# Shaping a minibinder for an ester cyclase

How can a small helical protein cover a surface where oily groups and negative charges sit side by side? That is the problem posed by this site on an ester cyclase from Methanosarcinales. Its helices, strands and loops present aromatic rings among carboxylates and backbone groups, and covering the rings risks cutting their polar neighbours off from water.

The target sequence, which may be one domain of the protein: MGNNETNDEQICGSIDKNKEIVLKVAREGWSPVMVDKHCTEDYLMHYGGEILDRENLKEFMGAIHHALPDLHFEIEDMIAEEDKVVTRWKAEGTHKRTFQGVFPTNRKISFTGITISRVKGEKIAEDWEEVDQLNFTQQFGVYPDDI

The starting binder, with 69 residues and three helices: SSPRLLAIIADDMLFNPDRAKTGEGIRILEAYIEVVKRFLERVDNPRRREQLRRFIAFLEELLEKARRQ

In silico complex, binder last:
């Protein structure tokens, strides 16, 4: 039974550490390399009514980063409590390669999202992501889903 | 699986063709082509219909290459 000040300091340190872990991944747009380094082996991503395992997320983000080779993320807000980190972000890139049924448009693509990350130890174990899907879909054209 | 998951995996195959040469990869491509064909039936915009037809043709060529292995 430590004192409350020691426990509070450990919680605050963990919150700051949790932000730094998530910042590293979010700043690089969940690239496959960052997922390999900073996500757990049993990692799950909740996206668009789907649950992607670690390999599915790497496939998804790998394709996005390939299709938009200049993709970059700007972190607009980051809020943390306990084992959760909430990140509000904006992403931009140029559509240079085929993605999800859309041949390259060479247009600048911009989209926003909010991701809730659950940190376990020094890695991300789970994410819940919401993207402004109407804006995202309109910039890539019609996305084939829900057929 | 779901149309969205099929699209995710198929996009990966565009950039990692060895995955497409497997039996699983062939089944995924076959399923995804059907998803895109069904979606084409619901699209009215002529320019978008043309894009989808070209994309289907592209996927069918990829499938043919995968089957030859």

All structures and changes in binding described here are computed rather than measured. Each design is compared with the parent sequence, meaning the best one so far, and mutations always belong to the binder.

## Design 1

L14K with F58L would impair recognition of the target. True?

Prediction: True, modelled recognition is greatly impaired, and the parent sequence stays. L14 in helix 1 rests against target T98, and F58 in helix 3 meets target F103. The variant has no reliable placement. Weaker nonpolar contact with this target loop may be the cause, but neither mutation can be singled out.

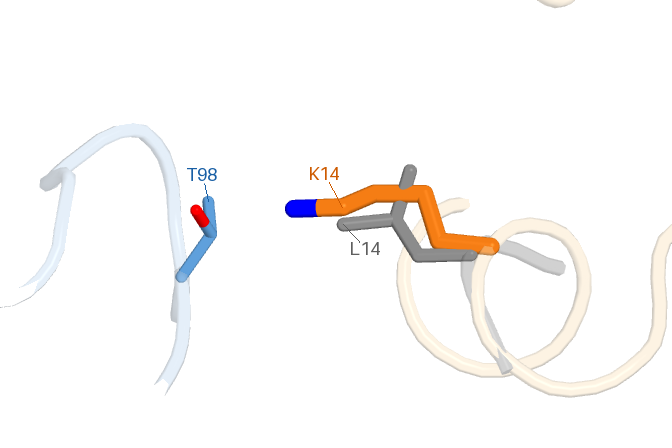
L14K is laid onto the parent's pose, with the old side chain gray, the new one orange and target T98 blue. These views use one predicted model apiece and draw its polar contacts as dashes; some don't hold up in repeat predictions, and the text doesn't count them.

## Design 2

How does R4Q compare with the parent sequence in affinity for the target?

Prediction: Its expected affinity falls far short, and it is dropped. R4 in helix 1 hydrogen-bonds to the backbone of target G48 and lies against G48 and E50. With glutamine, no dependable complex emerges. The shorter, neutral side chain probably lacks both arginine's reach and its attraction to the nearby carboxylate.

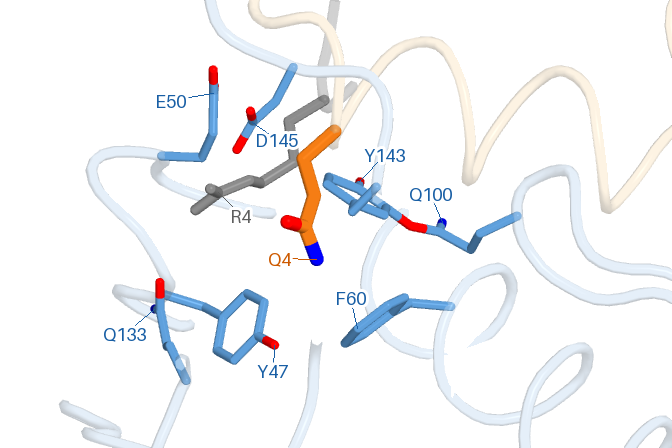
R4Q is overlaid on the parent's pose near target Y47, E50 and F60.

## Design 3

Do I8W and R54F make the binder–target association less stable?

Prediction: Yes, the computed association is much less stable, so neither is kept. I8 in helix 1 fits against target L52, E59 and F60, while R54 in helix 3 touches target F103. The variant's position is uncertain. Tryptophan may be too bulky for isoleucine's space, though R54F could also contribute.

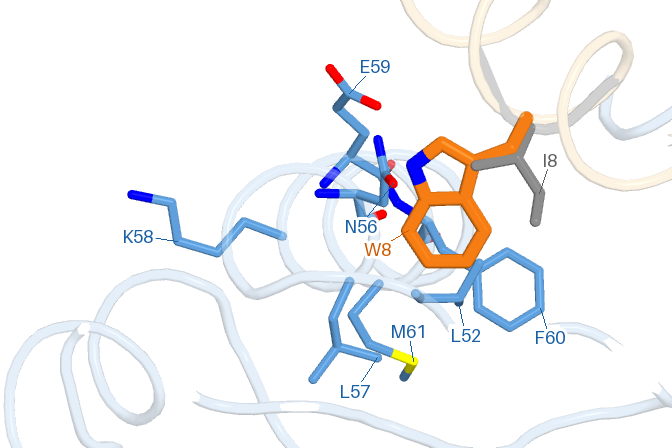
I8W is superimposed on the parent's pose beside target L52, E59 and F60.

## Design 4

Is it true that R4E with R19Q would impair recognition?

Prediction: Yes, predicted recognition suffers severely, and the pair is discarded. In the parent, R4 lies against target E50, and R19, in a binder loop, forms a salt bridge with target E59. The variant cannot be placed with confidence. Removing positive charges near these glutamates while adding a negative one plausibly turns attraction into repulsion.

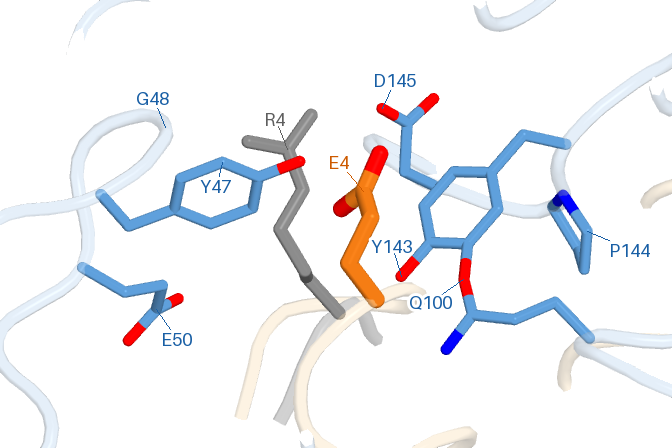
R4E is laid onto the parent's pose near target Y47, G48 and E50.

## Design 5

Where does F55Y stand against the parent sequence in affinity?

Prediction: It outperforms the parent in modelled affinity and replaces it. F55 in helix 3 touches target T98 and G101, whereas tyrosine meets G101 and F103. The ring may sit more favorably beside an aromatic partner, since no new hydrogen bond appears. The salt bridge from binder R19 to target E59 disappears, which suggests it is dispensable.

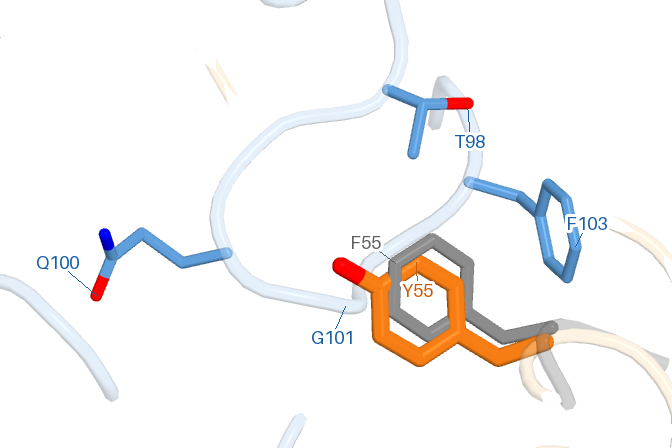
F55Y is shown with target T98, Q100, G101 and F103.

## Design 6

Do R4F and F15I destabilize the association?

Prediction: No, the modelled association becomes far more stable, and both are carried forward. Position 4 trades its hydrogen bond to target G48 for contact with Y47, E50, L52 and F60. In helix 1, F15 touches only target H66 in this parent, while I15 also reaches A63. Binder A7 gains target Q100, and binder D11 exchanges target F99 for A63. Seating a ring in a largely hydrophobic patch is a likely benefit, although the mutations' shares cannot be separated.

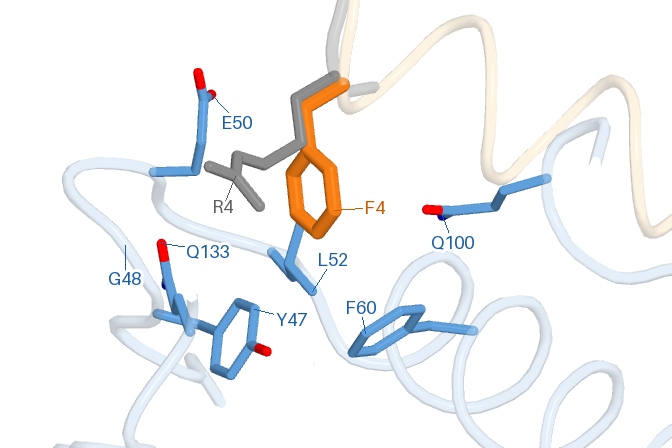
R4F is shown among target Y47, E50, L52 and F60.

## Design 7

F4V with N45I would weaken recognition. Is that so?

Prediction: It is, with a large computed loss, so the parent sequence stands. F4 spans target Y47, E50, L52 and F60, whereas binder loop residue N45 only grazes target P144. No trustworthy arrangement emerges for the variant. Valine is probably too short to replace the ring, though an effect of N45I remains possible.

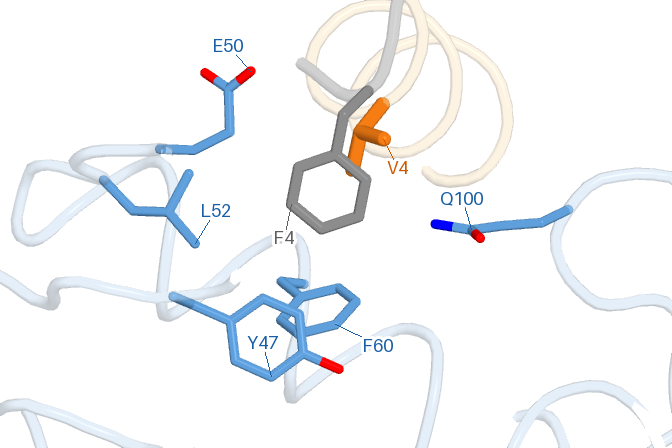
F4V is overlaid on the parent's pose among target Y47, E50, L52 and F60.

## Design 8

How does the affinity of L5A with E41A measure up to the parent's?

Prediction: It is expected to be far lower, and both are set aside. L5 in helix 1 leans on target N56, but alanine keeps no lasting contact. Position 41 in helix 2 has none before or after. The binder shifts, and its A7 loses target Q100. Leucine may brace this parent's orientation, or E41 may matter within the binder itself.

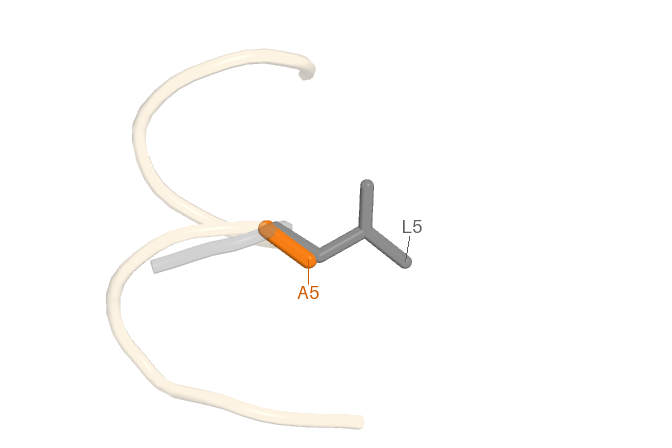
L5A is shown with the old binder laid onto the new pose and no target residue close enough to draw.

## Design 9

Is the association less stable with I9K and G23P?

Prediction: No, it is predicted to be more stable, and this becomes the parent sequence. I9 in helix 1 only brushes target E59, while lysine lies against it and forms a salt bridge. Position 23 in helix 2 makes no persistent target contact either way. The charge pair is the visible explanation, but proline could also influence the fold.

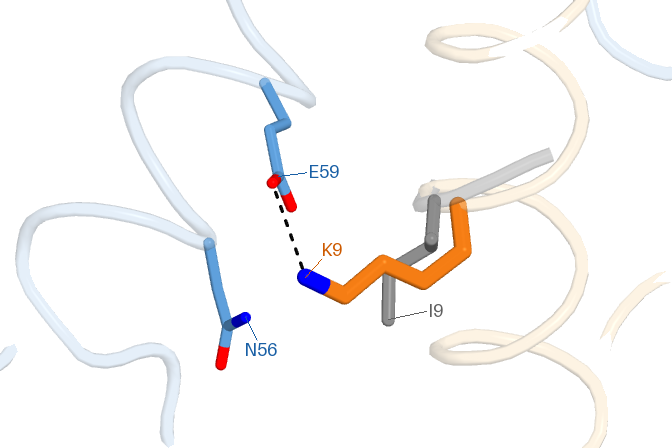
I9K is shown beside target N56 and E59.

## Design 10

A7V would impair recognition. True or false?

Prediction: True, modelled recognition drops sharply, and alanine stays. A7 in helix 1 sits against target Q100, and the valine variant finds no convincing docking position. Its branched side chain may crowd a close approach, and it also suits a helix less well.

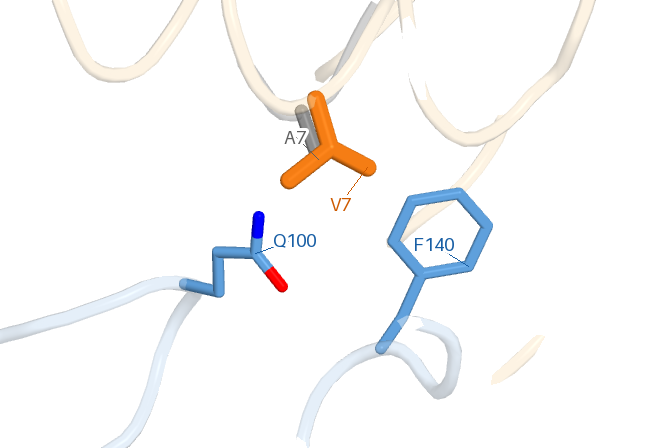
A7V is superimposed on the parent's pose near target Q100 and F140.

## Design 11

How does R48M compare with the parent sequence in affinity?

Prediction: Their computed affinities match closely, and the parent is retained. R48 in helix 3 hydrogen-bonds to the backbone of target G101 and touches Y143. Methionine holds neither contact, and the binder shifts. Arginine's interactions apparently bring little net benefit.

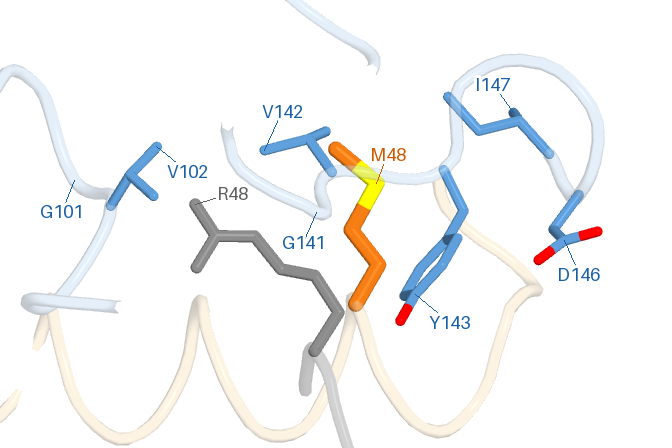
R48M is shown near target G101, V102 and Y143.

## Design 12

Does R48A make the association less stable?

Prediction: No, modelled stability is about the same, and the parent is unchanged. Alanine gives up the hydrogen bond to target G101 and only skims Y143. That bond may barely repay the cost of immobilizing arginine and displacing its water.

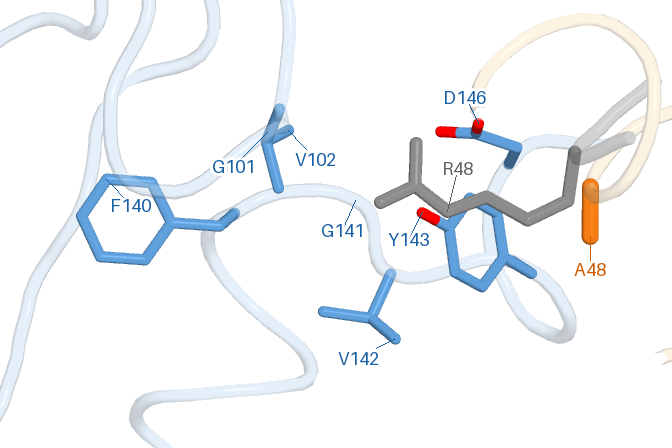
R48A is shown near target G101, V142 and Y143.

## Design 13

D44K with F58V would harm recognition. True?

Prediction: Not true; predicted recognition improves, and both join the parent sequence. Binder loop residue D44 has no stable target contact, but K44 lies against target I147 and makes a backbone-to-backbone hydrogen bond with D146. F39 in binder helix 2 also gains contact with I147. Neither F58 nor V58 engages the target steadily here. Removing a negative charge near D146 may let the loop approach, though F58V could help indirectly.

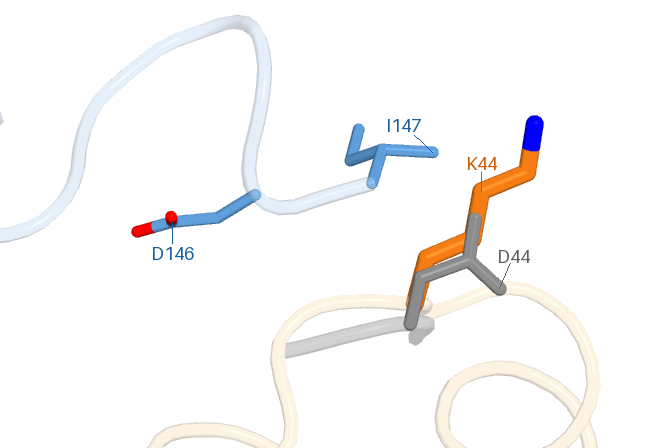
D44K is shown with target D146 and I147.

## Design 14

In affinity, how does K9L with I15R fare against the parent?

Prediction: Its expected affinity is much lower, and the pair is rejected. L9 loses the salt bridge to target E59 and scarcely reaches N56 or E59. R15 still meets target A63 and H66. Binder L5 gains target N56, but D11 and Y55 lose target A63 and F103, respectively. The missing charge pair probably matters, and arginine may be poorly suited to isoleucine's place.

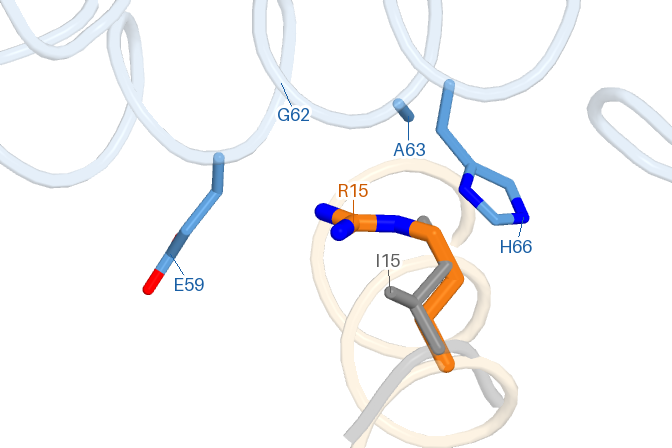
I15R is shown beside target E59, G62, A63 and H66.

## Design 15

Do F4K and R42Y loosen the association?

Prediction: Yes, the computed association is less stable, and neither is adopted. K4 hydrogen-bonds to the backbone of target G48 and keeps E50, but abandons Y47, L52 and F60. Position 42 in helix 2 only grazes target I147 either way, and binder K44 loses its bond to target D146. The new polar contact seems insufficient to replace the ring's packing.

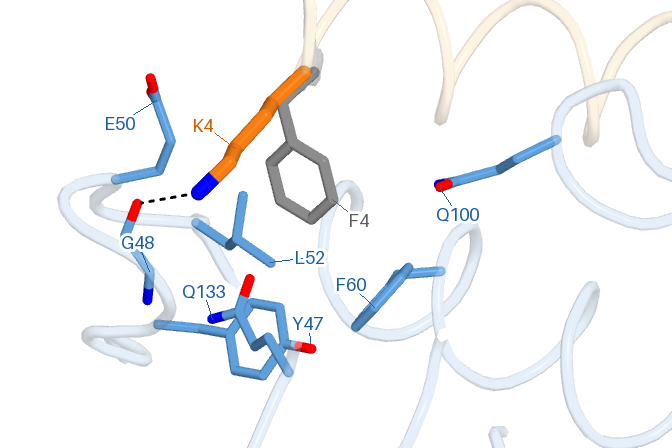
F4K is shown among target Y47, G48, E50, L52 and F60.

## Design 16

Is it true that S2Y with D11W would impair recognition?

Prediction: Yes, the modelled loss is large, and the parent stays. S2, in the binder's opening loop, hydrogen-bonds to target E50. D11 in helix 1 touches target A63 and Q100 and bonds to the Q100 backbone. The variant has no reliable placement. Either large ring could disrupt a hydrogen bond or crowd the interface.

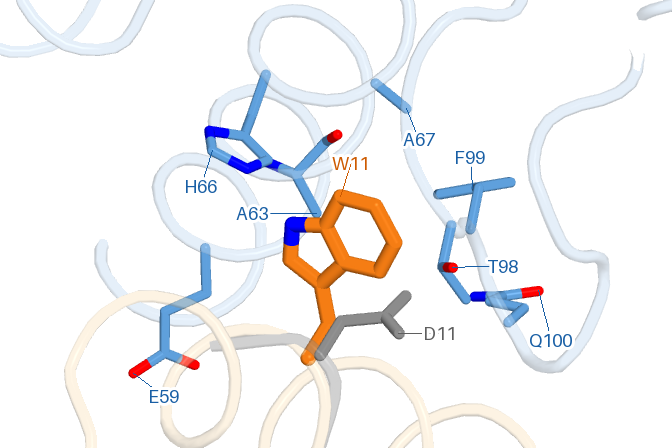
D11W is laid onto the parent's pose near target A63, H66, F99 and Q100.

## Design 17

How does F4I with Y55E compare with the parent in affinity?

Prediction: It falls far short in predicted affinity and is not kept. I4 touches target G48 and E50 but misses Y47, L52 and F60. E55 retains target G101 while losing Q100 and F103. Binder K44 and R48 lose their hydrogen bonds to the target, and D11 leaves target A63. Removing both rings appears to loosen the wider interface.

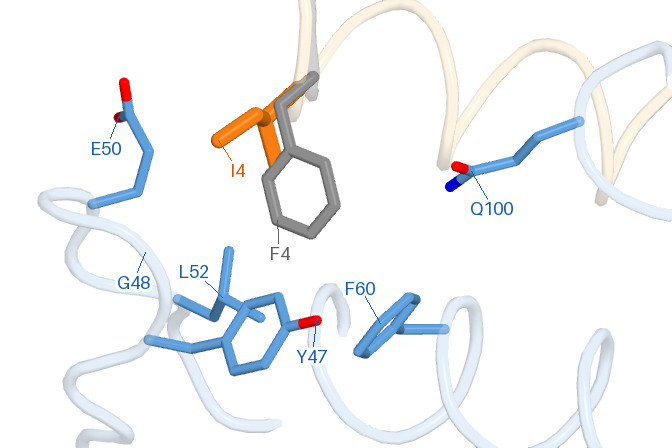
F4I is shown among target Y47, G48, E50, L52 and F60.

## What does this target want from a binder?

Design 13 is the best overall, carrying R4F, I9K, F15I, G23P, D44K, F55Y and F58V. Its predicted binding is far better than the starting binder's, and its interface is modelled with confidence.

Its sequence: SSPFLLAIKADDMLINPDRAKTPEGIRILEAYIEVVKRFLERVKNPRRREQLRRYIAVLEELLEKARRQ

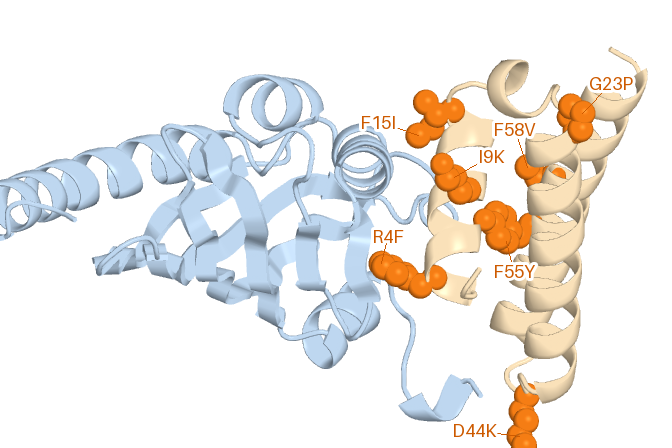
The whole final complex shows the target in pale blue and the binder in pale orange, with side chains that differ from the start as orange spheres.

The predictions favor an interface carried by binder helix 1. It offers phenylalanine at position 4 to target Y47, L52 and F60, isoleucines at 8 and 15 for neighbouring surfaces, and lysine at 9 for target E59. They also favor keeping binder A7 small and retaining the compact hydrogen-bonding residues S2 and D11. Farther along the binder, tyrosine at 55 suits the target loop around F103, and lysine at 44 accompanies a close approach to target D146 and I147. Position 48 tolerates methionine or alanine.

The predictions discourage short, branched or polar replacements for F4, extra bulk at 2, 7, 8 or 11, charge at 15 or 55, and trimming L5 and E41 together. The preferences for alanine over valine at 7 and tyrosine over phenylalanine at 55 rest on single mutations, while most others come from paired changes and are less certain.